Designing a minibinder for large ribosomal subunit protein uL6

This site on large ribosomal subunit protein uL6 posed a problem of mixed chemistry. Aromatic side chains lay among acids, bases and amides, spread over a helix, a strand and the neighbouring loops. A binder had to cover the nonpolar surfaces while finding partners for polar groups that would otherwise be content in water. All the structures and outcomes described here were computed, and none was measured.

Target sequence: MSRIGKKPVPLPKGVTASISGQSIEVKGPKGTRSFSATDDVTLALDEGSVKVTPRGTSKRARQQWGMVRSQVENLVTGVTSGFKKELEISGVGYRAQMAGNVLKLSLGYSHDVNFEVPAGVTVTTPKQTEITVEGIDQQLVGQVAANIREWRRPEPYKGKGIRYKDEFIFRKEGKKK

Starting binder, a 73-residue minibinder: GRLEALIKKYLLSPEQLRDLKELFGRLAERLAASSDPRERAGIINLMRNVAYNIDIVEKGIAREAREVIEEAQ

Predicted structure:
């Protein structure tokens, strides 16, 4: 067992949690999220923190304990500061623009691609070559960003396409470190 | 001239169609590998959008071919 797995998840100022059976609801400045854990763990409130403990000593209980604790941390982070993915566009004539709730992408196809932004995330275009995806749900933010990027994955040698802002682009010179 | 420009435009459209079909194929592989209902729903919605764009490009190829023929006459 790692020492990190034993530590409670602290609730920052302005964040509250409530536990009902195996479900936890976390409220914060950016909104409210809930999560239901399997019976492999116990959830408890401990004076400004959420404690997750394994139920029993099985391999499954230990695996679920780590997973559930990570999920609770993500709930707290999401309702406190939120999650963000930033995308960059490279290529002549490639650009992005928001029109209401639709992200319009010019990506070298004969027509613009319209990507409707699902509920639960906010998509903005700070520049025509930059897309920001934000929300309180880490998985949803990641999924939306990946689905936007899928329209034009970056080319290995020319770099044209949509990439994560901090993405390392593999080149012929070598393998990932 | 204009005929040469129309021919060039027509010859580029199959590349777009290939790109869209490859994208659809990658999405189909992601769908087959996913057991998360929310992820699956997002992939299906994206595949529907890609299929719509494939239809547009296919119809565009036919129109561009007619434009070449009309200009050549």
């Amino acid at each position: 067992m790692s020492r990190i797995g034993k530590k409670p998840v602290p609730l920052p100022k302005g964040v509250t949690a409530s536990i009902s059976g195996q479900s936890i609801e976390v409220k914060g400045p950016k909104g409210t999220r809930s999560f239901s854990a399997t019976d492999d763990v116990t959830l408890a409130l401990d004076e400004g923190s959420v404690k997750v403990t394994p139920r029993g000593t099985s391999k499954r209980a230990r695996q679920q304990w780590g997973m559930v604790r990570s999920q609770v941390e993500n709930l707290v982070t999401g309702v406190t500061s939120g999650f963000k993915k930033e995308l960059e566009i490279s290529g002549v004539g490639y650009r992005a623009q928001m029109a209401g709730n639709v992200l319009k992408l010019s990506l070298g196809y004969s027509h613009d691609v319209n990507f409707e932004v699902p509920a639960g995330v906010t998509v903005t275009t700070p520049k025509q070559t930059e897309i920001t995806v934000e929300g309180i749900d880490q998985q949803l933010v990641g999924q939306v960003a990946a689905n936007i990027r899928e329209w034009r994955r970056p080319e290995p040698y020319k770099g044209k396409g949509i990439r994560y802002k901090d993405e390392f682009i593999f080149r012929k010179e070598g393998k990932k470190k | 001239g204009r005929l040469e420009a129309l021919i060039k435009k027509y010859l580029l459209s199959p590349e777009q169609l290939r790109d869209l079909k490859e994208l659809f194929g990658r999405l189909a592989e992601r769908l087959a590998a996913s057991s998360d209902p929310r992820e699956r729903a997002g992939i299906i919605n994206l595949m529907r959008n890609v299929a719509y764009n494939i239809d547009i490009v296919e119809k565009g190829i036919a129109r561009e071919a007619r434009e070449v023929i009309e200009e050549a006459q």

Residues numbered above 100 belong to the target, as does R33; all others belong to the binder. At the start, the binder's first helix reached Y109, S110, E150 and W151, while its second ran from D137 and Q143 past N147 and W151 to H111.

1. Following A28->V/A32->K, the complex was predicted to be more stable, and this candidate became the best design so far. Both positions lay in the first helix and had no steady contact with the target before or after. The only change at the interface was that N53 no longer rested against H111, so the contacts did not explain the gain.

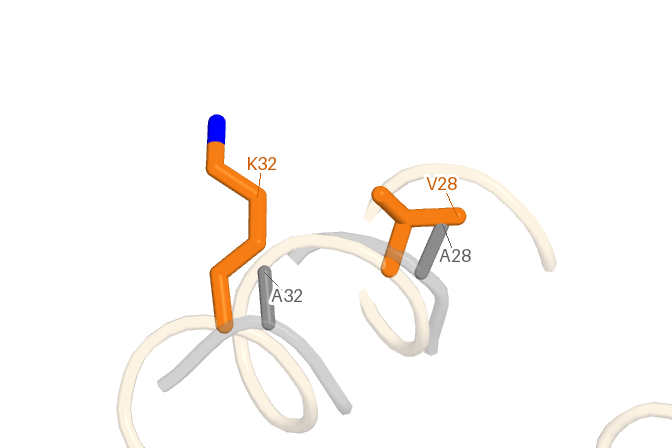
Close-up of A28->V/A32->K, with old side chains in gray and new ones in orange; target residues, blue in these views, are too distant to appear here. In every panel, a dashed line is a polar contact in that particular model; the discussion ignores those that don't recur across predictions.

2. Against the best design so far, R2->E/N45->H/I56->K lost on predicted affinity. Position 2 stayed clear of the target. In the second helix, H45 only grazed E116, and K56 lay against H111 as the isoleucine had. A charged lysine may have been a poorer neighbour for that ring, but the three replacements could not be separated.

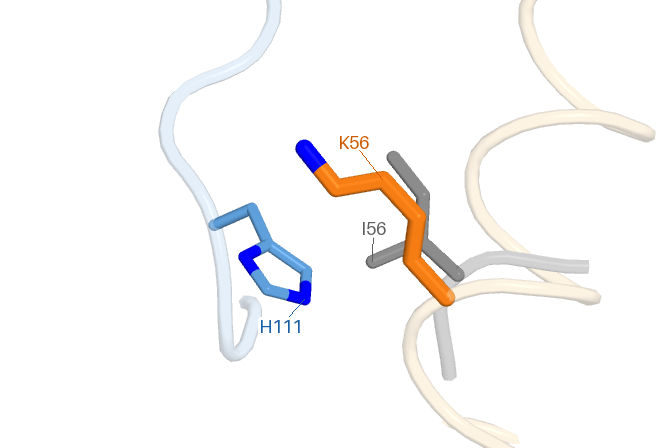
Close-up of I56->K with target H111.

3. Per the model, L20->F/L23->S probably lowered affinity by a wide margin. In the first helix, F20 reached beyond the leucine's partner Y109 to V113 and W151. However, L23 had covered E150 and W151, and the small, polar serine merely brushed E150. R26 lost its hydrogen bond to the E150 backbone, and R30 lost its salt bridge to the side chain. New hydrogen bonds from S13 and Q16 to the loop at S110 and H111 apparently could not make up for the loosened grip around E150.

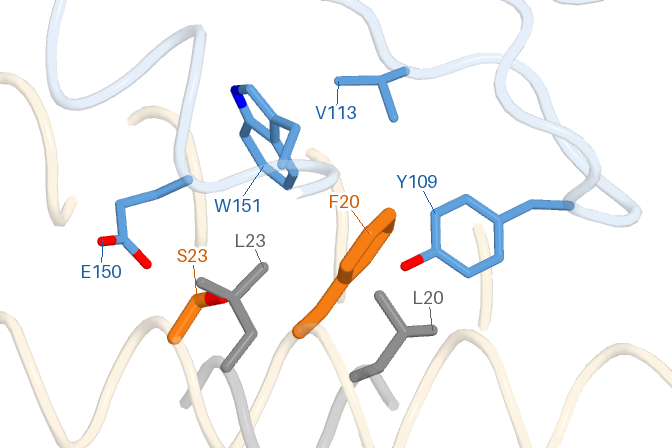
Close-up of L20->F/L23->S with target Y109, V113, E150 and W151.

4. With A51->K/D55->E in place, the binder appeared in the model roughly to match the best design so far, which was retained. Neither of these second-helix positions engaged the target in either form, consistent with their tolerating a new charge and a longer acid.

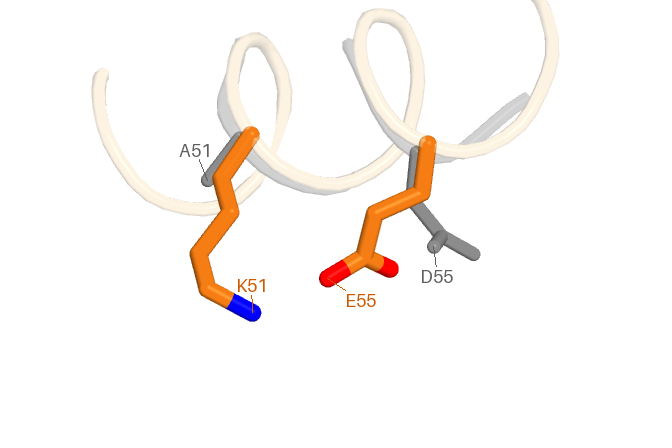
Close-up of A51->K/D55->E, with no target residue near enough to be drawn.

5. Predicted affinity following R26->K/R38->Q/I56->K turned out far lower. The candidate could not be placed reliably on the target, so only the old contacts could be read. R26 had bound both the backbone and the carboxylate of E150, and R38 had formed a salt bridge with D137, although each also sat near a target arginine (R153 and R33, respectively). Lysine keeps the charge but lacks arginine's broad hydrogen-bonding group, and glutamine has no charge. Disturbing both anchors along with the I56 contact at H111 may have been too much.

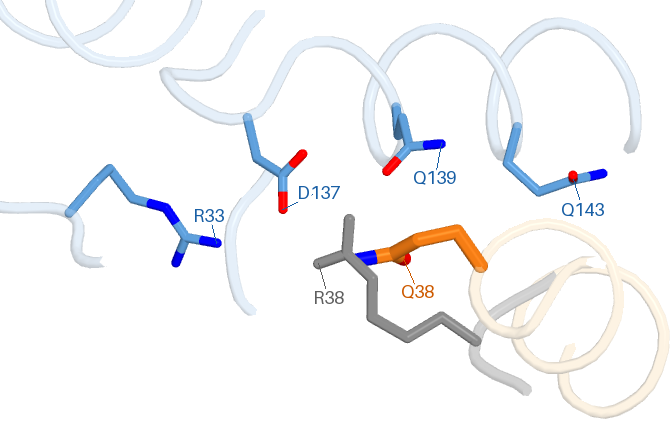
Close-up of R38->Q with target R33, D137, Q139 and Q143.

6. Versus the best design so far, L27->I/V50->F was expected to bind worse. In the first helix, I27 kept only a trace of the leucine's contact with E150. In the second, F50 met W151 as the valine had, but L46 lost touch with that tryptophan, I56 left H111, and Q16 lost a hydrogen bond to S110. Gains at Q139, N147 and F115 came with this rearrangement. One reading is that the bulky ring displaced its neighbours from W151.

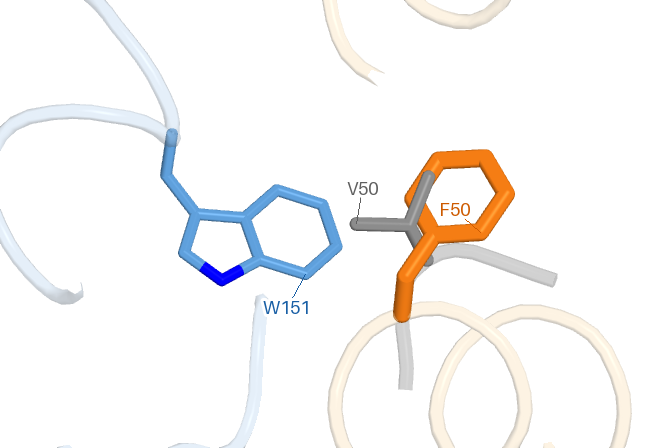
Close-up of V50->F with target W151.

7. Following L23->M/R30->E/R38->Q, the modelled complex was less stable. Methionine preserved the contacts of L23 with E150 and W151. R30, in the first helix, had hydrogen-bonded to N147 and paired with E150, whereas E30 set a negative charge beside that same acid. Q38 traded the D137 salt bridge for a hydrogen bond, leaned on Q139 and removed the like-charge pairing with R33. The charge reversal at position 30 was the most evident chemical liability, though it was not tested alone.

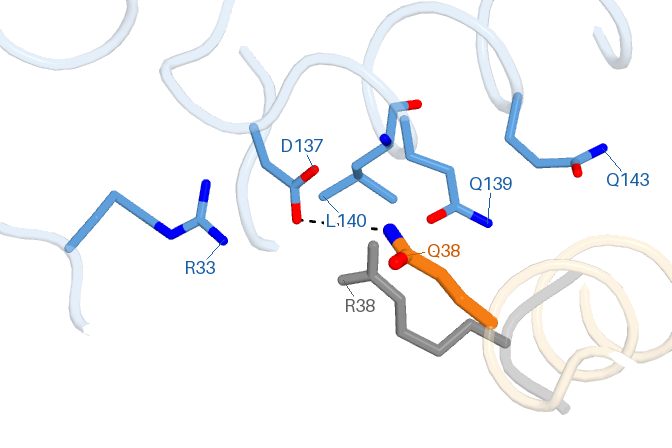
Close-up of R38->Q with target R33, D137, Q139, L140 and Q143.

8. Against the best design so far, R26->Y/R38->K/N53->D lost heavily on predicted affinity, and no dependable binding arrangement emerged. Tyrosine could not reproduce the salt bridge from R26 to E150, and lysine offered D137 a smaller charged group. N53, in the second helix, had hydrogen-bonded to H111 and lain against W151, where an aspartate would probably be costlier to strip of water. Any of these could have contributed.

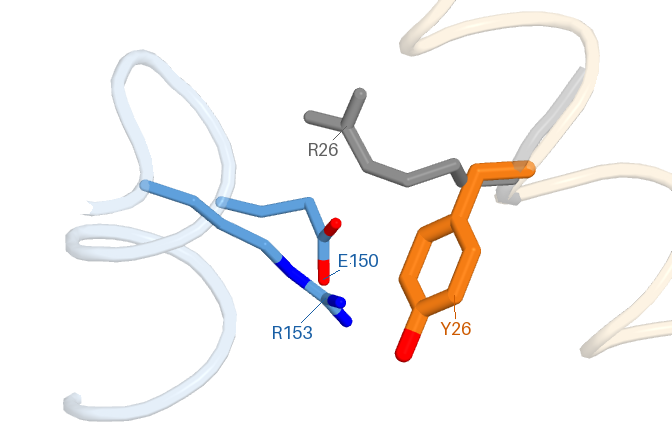
Close-up of R26->Y, with the variant overlaid on the earlier design's pose, beside target E150 and R153.

9. Per the model, L46->Q/I56->E/A62->E probably raised affinity, and this candidate became the best design so far. All three positions lay in the second helix. Q46 kept the leucine's contacts with N147 and W151 and added hydrogen bonds to the N147 backbone and to E150, suiting the polar surroundings of the tryptophan. E56 let go of H111, and position 62 remained away from the target. Elsewhere, D19 exchanged its salt bridge with R152 for a hydrogen bond to Y109, Q16 bonded to the H111 backbone, and L20 left Y109. The glutamine made the most visible difference, but the added acids may also have helped against a protein rich in basic residues.

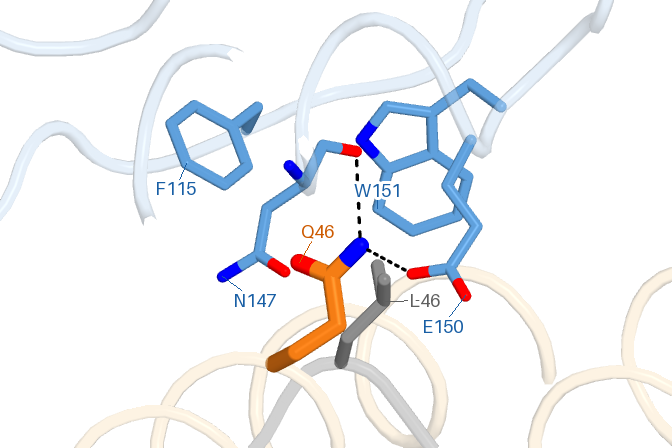
Close-up of L46->Q with target F115, N147, E150 and W151.

10. With N45->H/Q46->L/E56->K in place, the binder was predicted to fall far short of the best design so far. H45 exchanged the asparagine's faint contact with P118 for an equally faint one with E116. L46 still lay against N147 and W151 but could not make the glutamine's hydrogen bonds, and K56 returned to H111 bearing the opposite charge to E56. Q16, D19 and L20 largely reverted to their earlier contacts, so the binder seemed to have slipped back toward its previous fit.

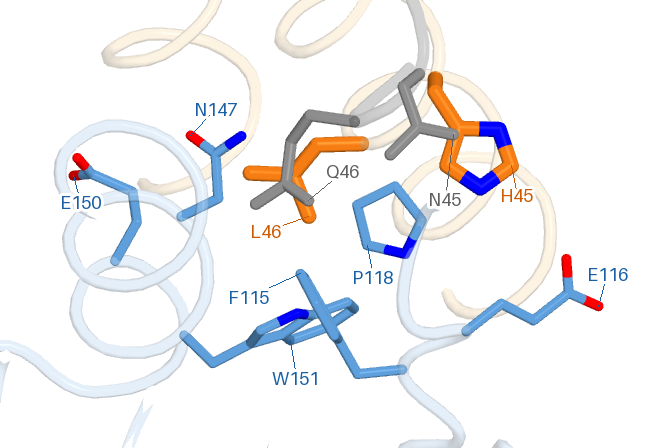
Close-up of Q46->L/N45->H with target F115, E116, P118, N147, E150 and W151.

11. Computed affinity following R2->E/N45->H/Q46->L turned out much lower. E2 stayed off the target, H45 again only skimmed E116, and L46 again gave up the hydrogen bonds to N147 and E150. R26 regained a salt bridge with E150, but D19 lost its bond to Y109, and both Y52 and N53 came away from N114. Since E56 was retained, a lysine at position 56 was not needed for a large predicted loss.

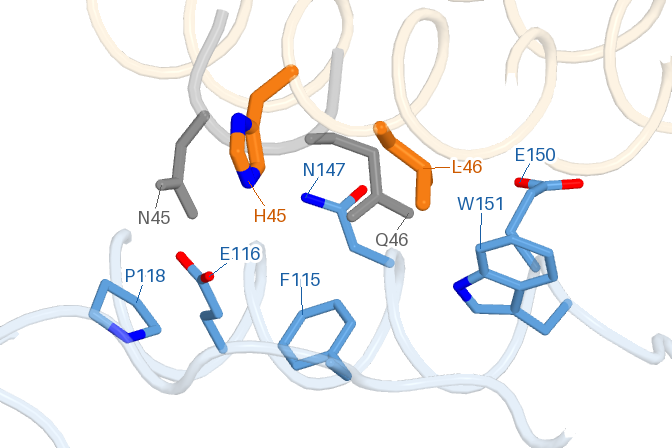
Close-up of Q46->L/N45->H with target F115, E116, P118, N147, E150 and W151.

12. Versus the best design so far, D19->Y/N49->R/E64->R was predicted to bind far worse, and its position on the target was unresolved. Each replacement removed a hydrogen-bonding residue: D19 in the first helix had bound Y109, while in the second N49 had bound the E116 backbone and E64 had bound H111. N49 had also fitted against F115 and W151, where a long, charged arginine might be hard to accommodate.

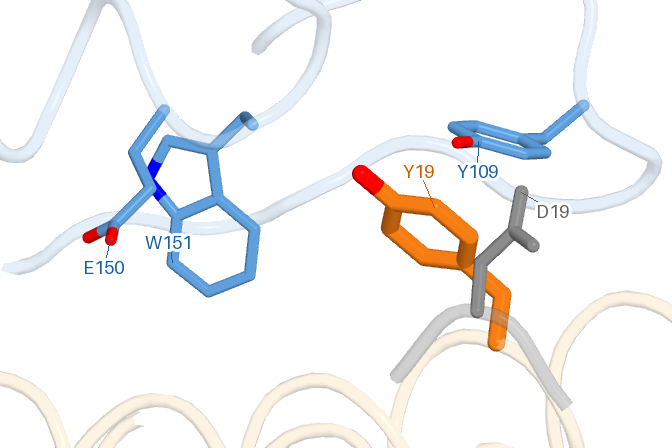
Close-up of D19->Y, with the variant overlaid on the earlier design's pose, beside target Y109, E150 and W151.

13. Following N45->H/E56->K, the complex was predicted to be much less stable, with no trustworthy docking geometry. N45 had only brushed P118 and E56 had no steady partner, so the old contacts explained little. Q46 was still present, showing that its hydrogen-bonding side chain was not enough to protect the design. Every candidate carrying K56 had fared worse, which suggested that positive charge there was unwelcome, though it never came alone.

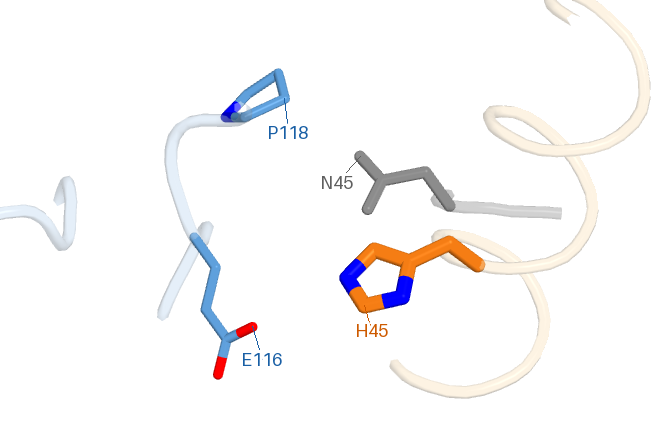
Close-up of N45->H with target E116 and P118.

14. Against the best design so far, Q46->L/N49->T/V50->L lost badly on predicted affinity, and the model could not settle on a bound arrangement. These second-helix residues had all touched W151, with Q46 also hydrogen-bonding to N147 and E150, and N49 to the E116 backbone. Shortening position 49 to a branched threonine while enlarging position 50 may have spoiled their joint fit around the ring.

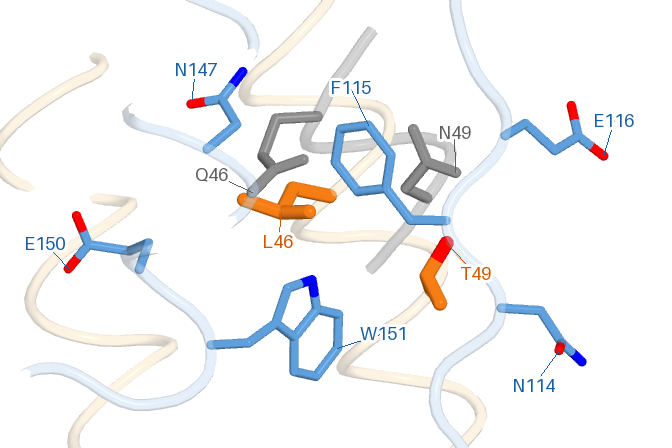
Close-up of Q46->L/N49->T with target N114, F115, E116, N147, E150 and W151.

15. Per the model, L20->E/R30->A probably reduced affinity sharply, leaving the binder without a reliable placement. L20 had rested on W151, and glutamate would bring a charge to that nonpolar contact. Alanine removed the salt bridge between R30 and E150. The first helix thus presumably lost both a hydrophobic and an ionic hold on the target's helix.

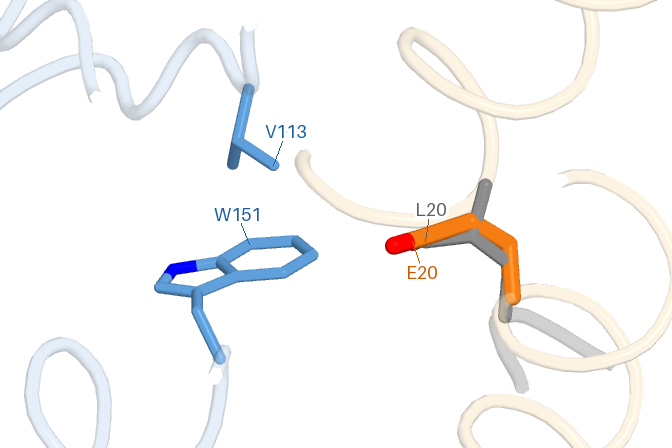
Close-up of L20->E, with the variant overlaid on the earlier design's pose, beside target V113 and W151.

16. With P14->L/N45->H/Q46->L in place, the binder was predicted to far outbind the best design so far, and it took over that role. H45 now nestled against F115 and P118 and hydrogen-bonded to the E116 backbone, using both its flat ring and a polar nitrogen. L46 gave up the glutamine's hydrogen bonds but touched F115 as well as N147, E150 and W151. The backbone of K9 bonded to S110 and R26 paired with E150, while Q16 lost its bond to S110 and Y52 and N53 their packing against N114. The same H45/L46 pair had fared poorly in candidates 10 and 11, which both kept P14 and carried another replacement. L14 had no steady target contact, but unlike proline it can donate a backbone hydrogen bond, so it may have altered the first helix in a way that let the pair seat properly.

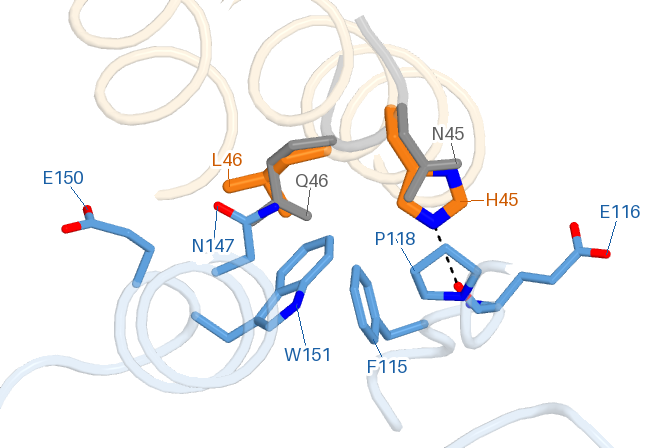
Close-up of Q46->L/N45->H with target F115, E116, P118, N147, E150 and W151.

17. Predicted affinity following D19->N/R38->Q/H45->Q turned out far lower. N19 lost the aspartate's hydrogen bond to Y109 and hardly reached the ring. Q38 still lay against Q139 but lost the D137 salt bridge and the hydrogen bonds to Q139 and Q143. Q45 only grazed E116 and P118, without the histidine's backbone bond or its contact with F115. Neutral amides seemed poor substitutes for the charges and the ring, though their separate costs were unknown.

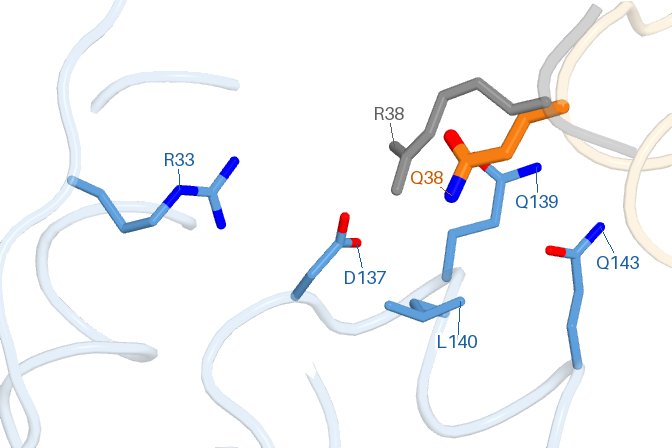
Close-up of R38->Q with target R33, D137, Q139, L140 and Q143.

18. Versus the best design so far, I43->V/L46->P/Y52->R was expected to bind much worse. Position 43 made no steady contact in either form, and R52 merely swapped the tyrosine's slight touch on N114 for one on E116. P46 kept only N147, losing F115, E150 and W151, and N53 left V113. R26 and R30 gained hydrogen bonds to the E150 backbone and N147, respectively. The proline was the likeliest cause, since it uncovered aromatic surface and would tend to distort the second helix.

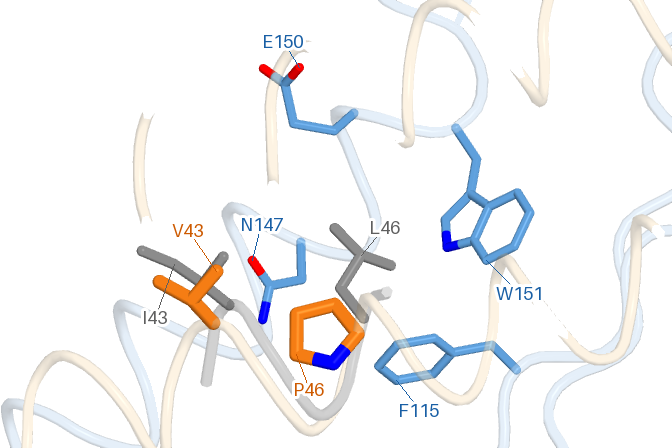
Close-up of L46->P/I43->V with target F115, N147, E150 and W151.

The best design overall was candidate 16, which had a confidently modelled interface and was predicted to bind far better than the start. It carried P14->L/A28->V/A32->K/N45->H/I56->E/A62->E, with position 46 back at its original leucine.

Final binder: GRLEALIKKYLLSLEQLRDLKELFGRLVERLKASSDPRERAGIIHLMRNVAYNIDEVEKGIEREAREVIEEAQ

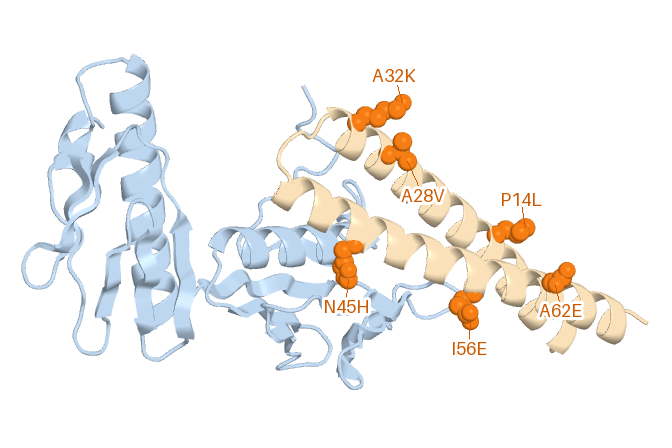
The whole final complex, with the target in pale blue, the binder in pale orange and the side chains that differ from the start as orange spheres.

For this target, the predictions favored a close, largely nonpolar fit around W151, supplied by L20, L23, L46 and V50 and bordered by the amides of N49 and N53. Position 46 could take leucine or glutamine, depending on the rest of the design. Histidine at 45 suited F115, P118 and the E116 backbone, but was seen to seat there only in the presence of L14 and L46. Around this centre, the predictions favored arginines at 26 and 38 for E150 and D137, retention of R30, and hydrogen-bonding groups at 13, 16, 19 and 64 for the loop from Y109 to H111.

They disfavored candidates with serine at 23, charge at 20, an acid at 30, proline at 46, larger side chains at 49 or 50, or lysine at 56. Because replacements always came in groups, these preferences remained inferences, and positions with no target contact could not be assumed to be neutral.